# Designing a minibinder against chloramphenicol acetyltransferase

The target was chloramphenicol acetyltransferase from Methylophaga.

Target sequence: MLSLGDYLVKYKARQKNVRISSPKGIDHDCWLQLEEFSRLGDVIVDQSSPVTEKLRIGAYSYIRSYSKLLGIAEIGRYCSIGRNVTLGLPPRNHPVDWVSTSTQFSRQYTHQLAPTVIGHDVWVGNNAVVMAGLTIGHGAIIGCDAVVTKDVLPYEIVAGNPARSIRFRFDKAIIEQLLASKWWDYDKHELEKLDFQDIIHFTQNIWKLNQKAQFSLIEIKGKRVSFG

Starting binder: SQLEKDIEEFAEWVYKNASEMEKNGTDKVHLPGDSDDDEDDEEDREDYRSMVNLVLSEVGKTYEEILEELRRGILEEDRRNQ

Modelled complex:
């Protein structure tokens, strides 16, 4: 059940077109920066393992309910994160090279975890797991139920457990043009003038655009919203 | 403080919706901010409706009663988290 403070967070966020279904899953120590039109379902956000200073989520990205964002530094714009997804699952929480893996004998065990970074235009299928410390490249696709144990290249499709490359979405030349264009930085109304179904015409005409996106940004810190 | 100002603004929104719901004989809540009236908006509308009705069940329908309840709940929570 949401507290009145949680409802105030929802209320304030929605004033800048940021939708948060259940703010209670966001730890009080979290610092989030959310661009306009981002959406969080009923999700868990934890910035303590690994410790991350803040989490930035780009415009028009959504994270569906029952997902967990663990030590995530960034999720770009236009991402589609499915239900029951775990981003940033810590590997090797127990010592595999000691006599026992039990925490009863491993209180001195430490391990380094790096933050996880999710690029722009990433699609993560339901129930997928992305291990901590990885970079998921722009335009990547992670299949349903995949367990991702290595970085994913831009526009690469991976699936399975452990996840393996299926293919790239486009030829290398097209991928290079999309990456160079940084199309996710243009104003959305300008982007809507282009035909997203026709990759050849898109790459030929993206250079004609000149207006950059100017999304509003909110911050959530200590379960309080401020407008930046 | 900005938190107290936010609570007052939120109380005004709650009061407005409670008044419109009673006046128009409807339980439809006007969402804060811009609205797409999509499927996600309908879920959010139900959540806010439930919260408005819960607040009204605890106190009366005057702005001052609503404001006092929101202040009590939110400021108390804020103090515990400092």

Every structure and binding outcome here came from computer prediction, not from measurement.

## Round 1: E9→L

The E9→L variant was predicted to bind more weakly than the starting design, which remained the current lead. In the binder's first helix, E9 had rested against target Y11, formed a salt bridge with K12 and hydrogen-bonded to Q15. Leucine could make neither polar interaction and only grazed Y11, which probably explained the decline.

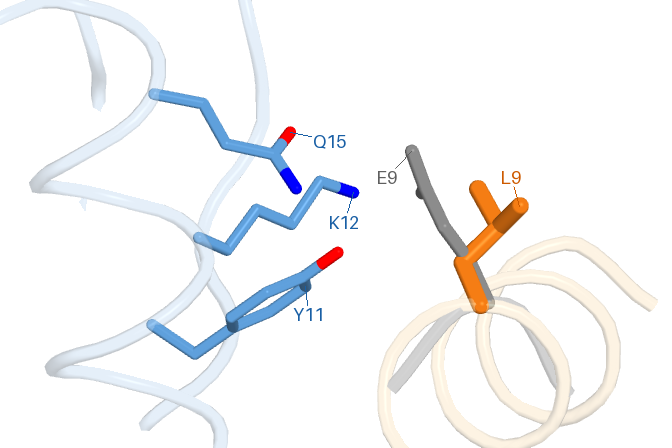
Close-up of E9→L with target Y11, K12 and Q15, showing the old side chain in gray, the new one in orange and target residues in blue. In every panel, a dashed line is a polar contact in that particular model; a bond that most other predictions lack is treated as absent in the text.

## Round 2: E9→R

With E9→R, binding was likely to be poorer. Arginine made a backbone hydrogen bond with target Y11 but lost the links to K12 and Q15. Both replacements had removed the negative charge, suggesting that an acid suited this spot beside K12.

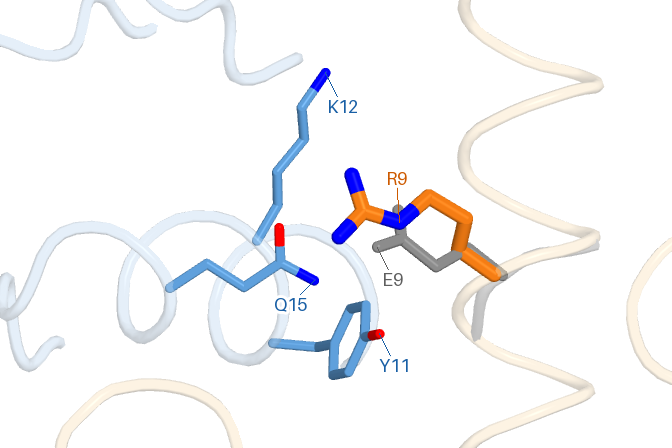
Close-up of E9→R with target Y11, K12 and Q15.

## Round 3: D34→L

The binder received D34→L, and predicted binding was about unchanged. This loop aspartate had only brushed target R14, N17 and R19. Leucine settled against N17 and made a backbone hydrogen bond with it, while salt bridges elsewhere were both gained and lost. The mutation was not kept.

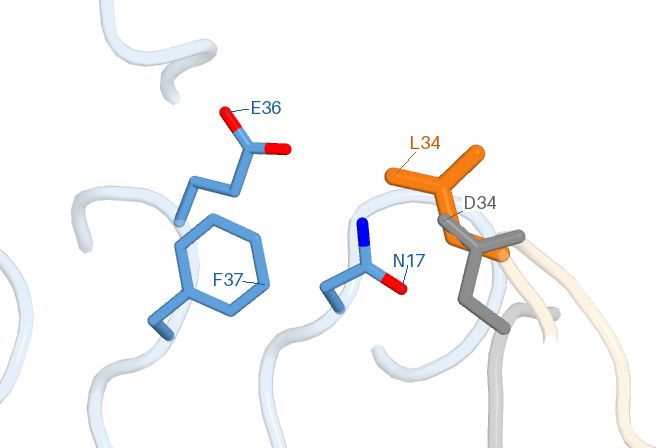
Close-up of D34→L with target N17, E36 and F37.

## Round 4: D6→S, F10→V, D44→R and D78→E

D6→S, F10→V, D44→R and D78→E were tried together, and modelled binding dropped sharply. The variant could not be placed reliably on the target. In the current lead, binder D6 paired with target K12, F10 lay against Y7, L8 and Y11, and D44 paired with K10 and R14, while D78 hardly reached R224. Removing an acid, shrinking a hydrophobic side chain and reversing a charge were all plausible causes, but none was isolated.

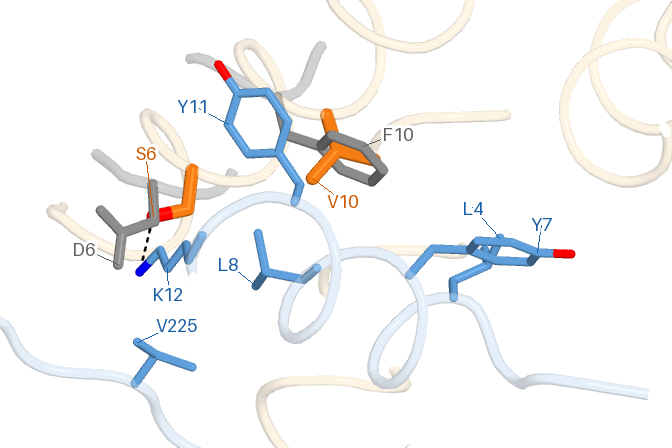
Close-up of F10→V and D6→S with target L4, Y7, L8, Y11, K12 and V225.

## Round 5: L31→M, P32→A, D41→E and I74→F

The variant carrying L31→M, P32→A, D41→E and I74→F had a far weaker predicted hold than the current lead. Again, no trustworthy arrangement emerged. In the binder's loop, L31 and P32 had leaned on target R14, and D41 had paired with R14 and R19. In its third helix, I74 had met target L4 and L8. Modest substitutions may have spoiled these fits, though the blame could not be divided.

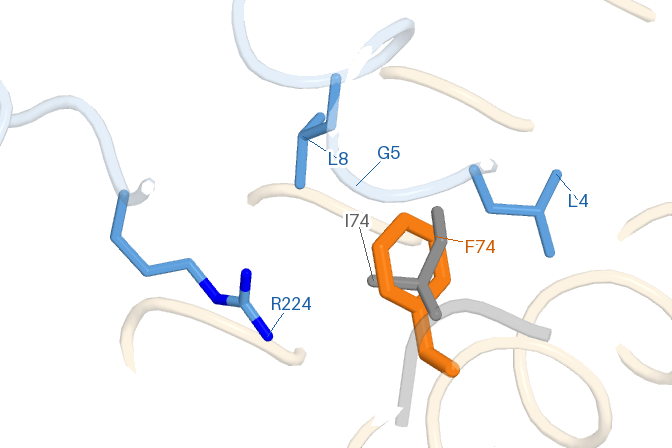
Close-up of I74→F with target L4, G5, L8 and R224.

## Round 6: L54→S

With L54→S, binding was expected to be better, and this variant became the current lead. The leucine, in the binder's second helix, had made no lasting contact, whereas serine sat against target Y7. Binder Y48 also reached target R14, M51 reached K10 and D44 paired with R19, although E9 lost Y11 and Q15. The smaller side chain may have let the helix settle more favorably.

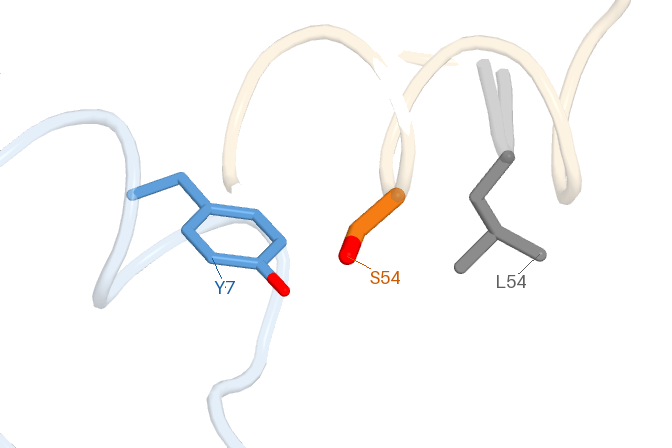
Close-up of L54→S with target Y7.

## Round 7: L70→F

The mutation L70→F brought no real change in computed binding and was set aside. Both side chains lay against target L4 from the binder's third helix, although binder S54 lost touch with target Y7. This hydrophobic contact apparently tolerated a ring without profiting from it.

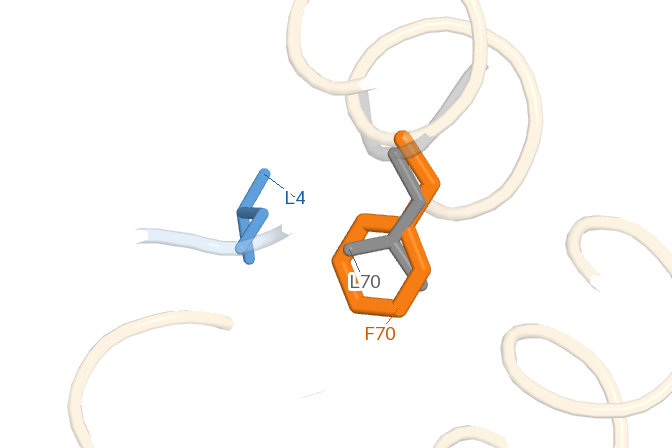
Close-up of L70→F with target L4.

## Round 8: I7→F

When I7→F was tried, predicted binding fell steeply. Isoleucine, in the binder's first helix, had only skimmed target L8, and phenylalanine made no persistent contact. So small a loss did not explain the result. The ring may instead have crowded the binder's own helices.

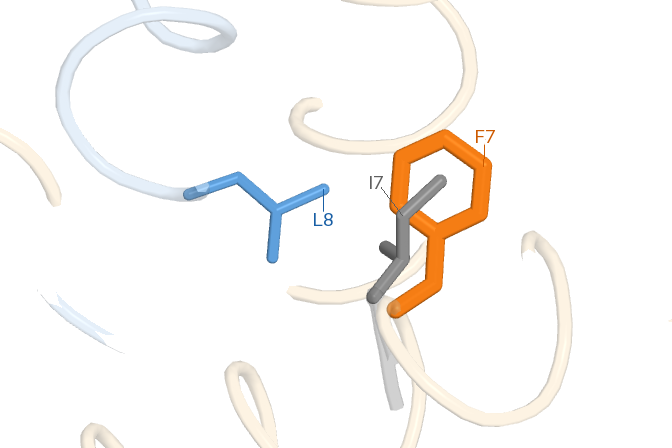
Close-up of I7→F with target L8.

## Round 9: S54→F

In the S54→F variant, the modelled association was weaker than in the current lead. Phenylalanine lost serine's contact with target Y7 and found no replacement. Binder D44 and Y48 also gave up their round 6 gains, although E9 recovered Y11 and Q15. Like the original leucine, the ring seemed to fit here less well than serine.

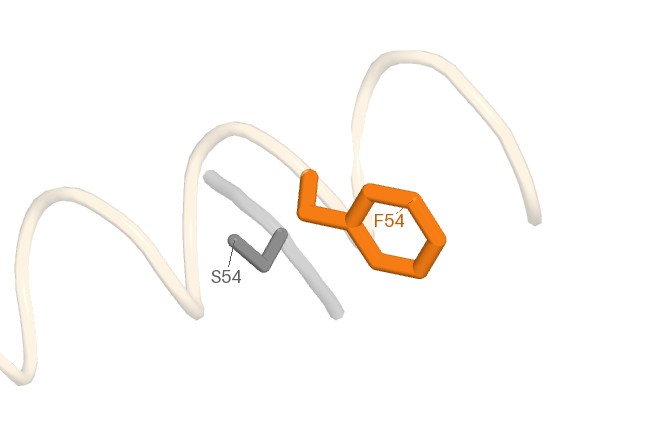
Close-up of S54→F, with the old binder overlaid on the new pose and no target residue near enough to draw.

## Round 10: P32→Q

With P32→Q, binding was likely to be poorer. The binder's proline had nestled against target Y11, R14 and Q15, with a backbone hydrogen bond to R14. Glutamine kept none of this, and a new salt bridge from binder D34 to target R14 evidently did not compensate. Proline's rigid ring probably both shaped the loop and supplied a contact surface.

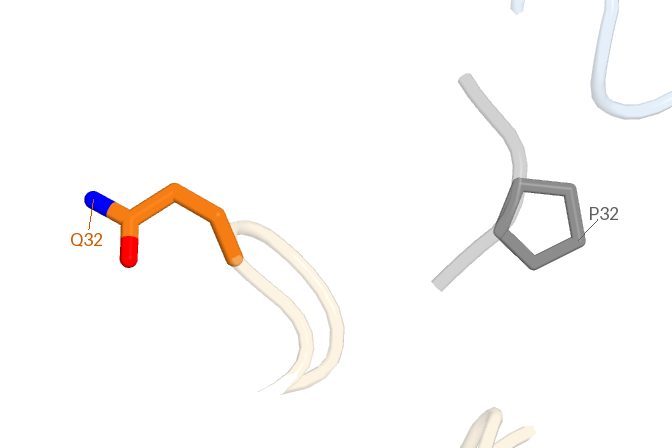
Close-up of P32→Q, with the old binder overlaid on the new pose and no target residue within drawing range.

## Round 11: F10→Y

The binder received F10→Y, and predicted binding declined. Tyrosine touched target Y7, L8 and Y11 just as phenylalanine had, so the contacts offered no explanation. Its hydroxyl may have been costly to bury in this largely hydrophobic patch.

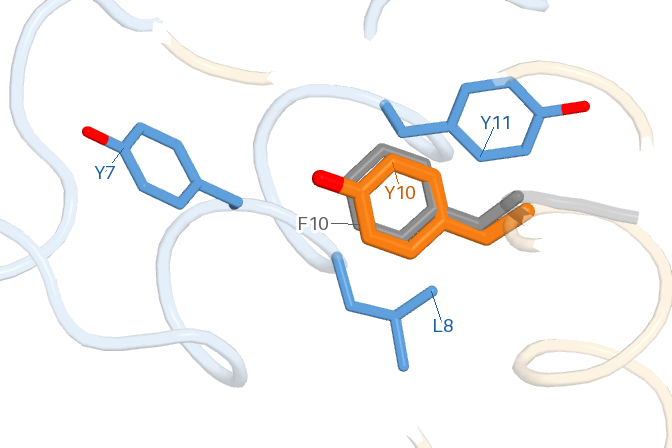
Close-up of F10→Y with target Y7, L8 and Y11.

## Round 12: S54→M

S54→M was tried, and computed binding held steady, so serine stayed. Methionine left target Y7 and just grazed L4, with mixed gains and losses elsewhere. Size alone therefore could not explain this position. Perhaps flexible methionine adapted where branched leucine and rigid phenylalanine could not.

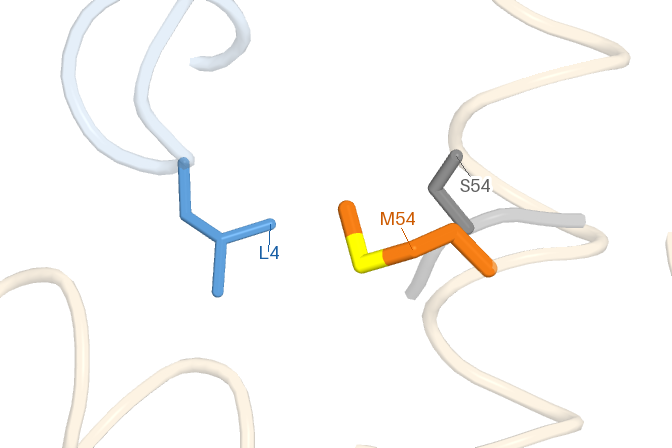
Close-up of S54→M with target L4, the old binder overlaid on the new pose.

## Round 13: S35→D

The S35→D variant was predicted to bind about as strongly as the current lead and was not adopted. This loop serine had lightly touched target R14, N17 and R19, and aspartate formed no stable contact. Merely placing an acid near arginines did not produce a salt bridge.

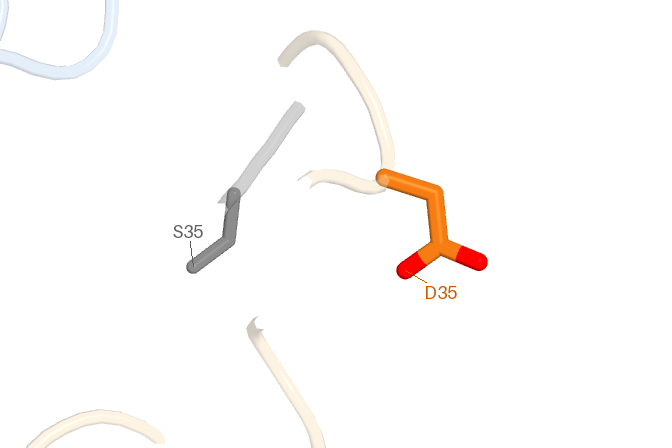
Close-up of S35→D, with the old binder overlaid on the new pose and no target residue near enough to draw.

## Round 14: L31→E

With L31→E, binding was expected to be much poorer. Leucine had lain against target R14, but glutamate did not pair with that arginine. The binder shifted, its P32 losing target Y11 and R14 and its M51 losing K10. Arginine has a nonpolar stretch as well as a charged tip, and leucine may have used it to anchor the loop.

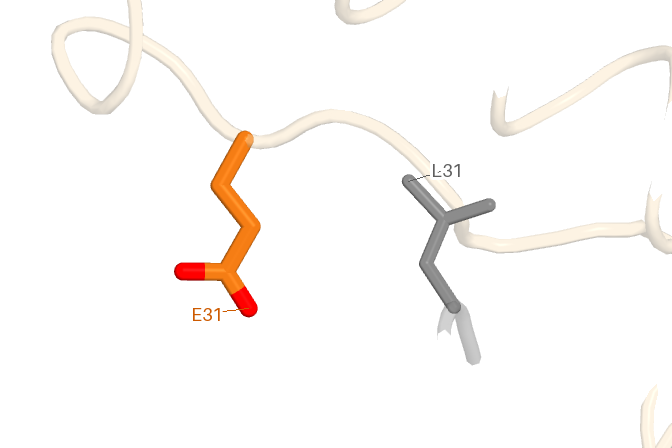
Close-up of L31→E, with the old binder overlaid on the new pose and no target residue within drawing range.

## Round 15: G73→S

The mutation G73→S improved predicted binding and joined S54 in the current lead. Glycine, in the binder's third helix, had scarcely reached target L4, whereas serine made proper contact, probably filling a small gap. Binder E9 regained target Y11 and Q15, while D44 and D47 lost salt bridges to R19 and K10, respectively.

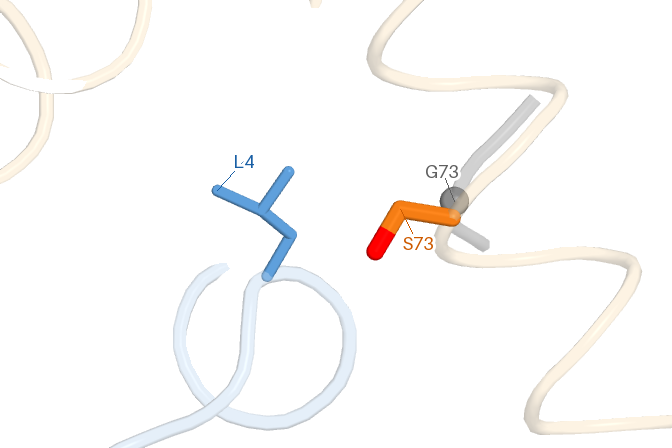
Close-up of G73→S with target L4.

## Round 16: E43→D

When E43→D was tried, modelled binding dropped. Neither acid, in the binder's second helix, held a consistent target contact. Binder V55 lost target L4, and N81 lost a backbone hydrogen bond with H28, but why shortening this side chain had those effects was unclear.

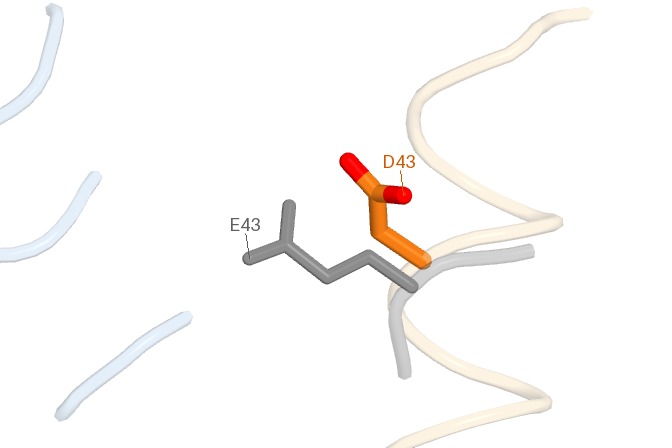
Close-up of E43→D, with no target residue near enough to draw.

## Round 17: G33→N, E43→D, E58→F and N81→L

The variant combining G33→N, E43→D, E58→F and N81→L was predicted to bind more strongly than the current lead and replaced it. The binder shifted on the target. Its G33 had made a backbone hydrogen bond with target R19, whereas N33 hydrogen-bonded to the backbone of R14 and Q15 and rested against N17.

Binder positions 43 and 58 had previously been unengaged. Now D43 hydrogen-bonded to target S65 and paired with R83, while F58 joined the hydrophobic cluster around L4. Binder L81 kept asparagine's contact with target H28, lost the backbone hydrogen bond and reached K223.

No single mutation could take the credit. E43→D alone had lowered predicted binding, so its new contacts probably depended on the accompanying mutations and the shifted pose.

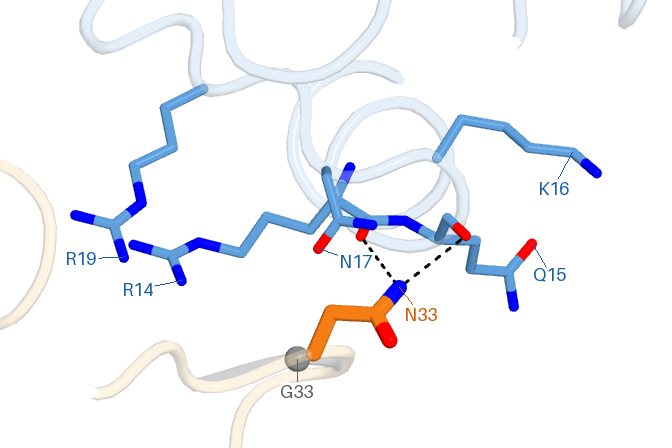
Close-up of G33→N with target R14, Q15, K16, N17 and R19.

## The final design

The round 17 variant was the best overall, with a confidently modelled interface and far better predicted binding than the start. It carried G33→N, E43→D, L54→S, E58→F, G73→S and N81→L.

Final binder: SQLEKDIEEFAEWVYKNASEMEKNGTDKVHLPNDSDDDEDDEDDREDYRSMVNSVLSFVGKTYEEILEELRRSILEEDRRLQ

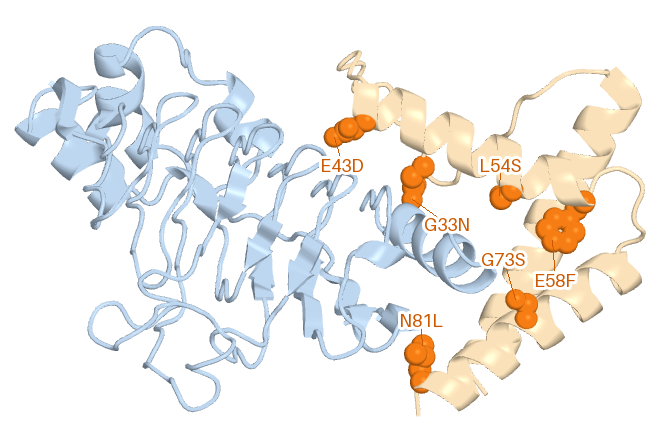
The whole final complex, with the target in pale blue, the binder in pale orange and side chains that differ from the start as orange spheres.

## What the predictions favored

The predictions favored hydrophobic coverage of the target helix bearing L4, Y7, L8 and Y11. Binder F10, W13 and M51 covered its tyrosines, while F58, L70 and I74 surrounded L4. At this patch's margins, serine did better than leucine or phenylalanine at binder position 54, and better than glycine at 73. In the binder's loop, nonpolar L31 and P32 were preferred against target R14.

Around this core, the models placed binder acids against target bases: D6 and E9 at K12, D47 at K10 and R14, D44 at R19 and R39, and D43 at R83. Of these, the acid at position 9 had the clearest support from single mutations.

The predictions disfavored removing that acid, adding a hydroxyl to binder F10, putting phenylalanine at 7 or 54, and replacing L31 or P32 with the polar residues tried. Charge appeared useful only where the geometry let it reach a partner without sacrificing a nonpolar contact.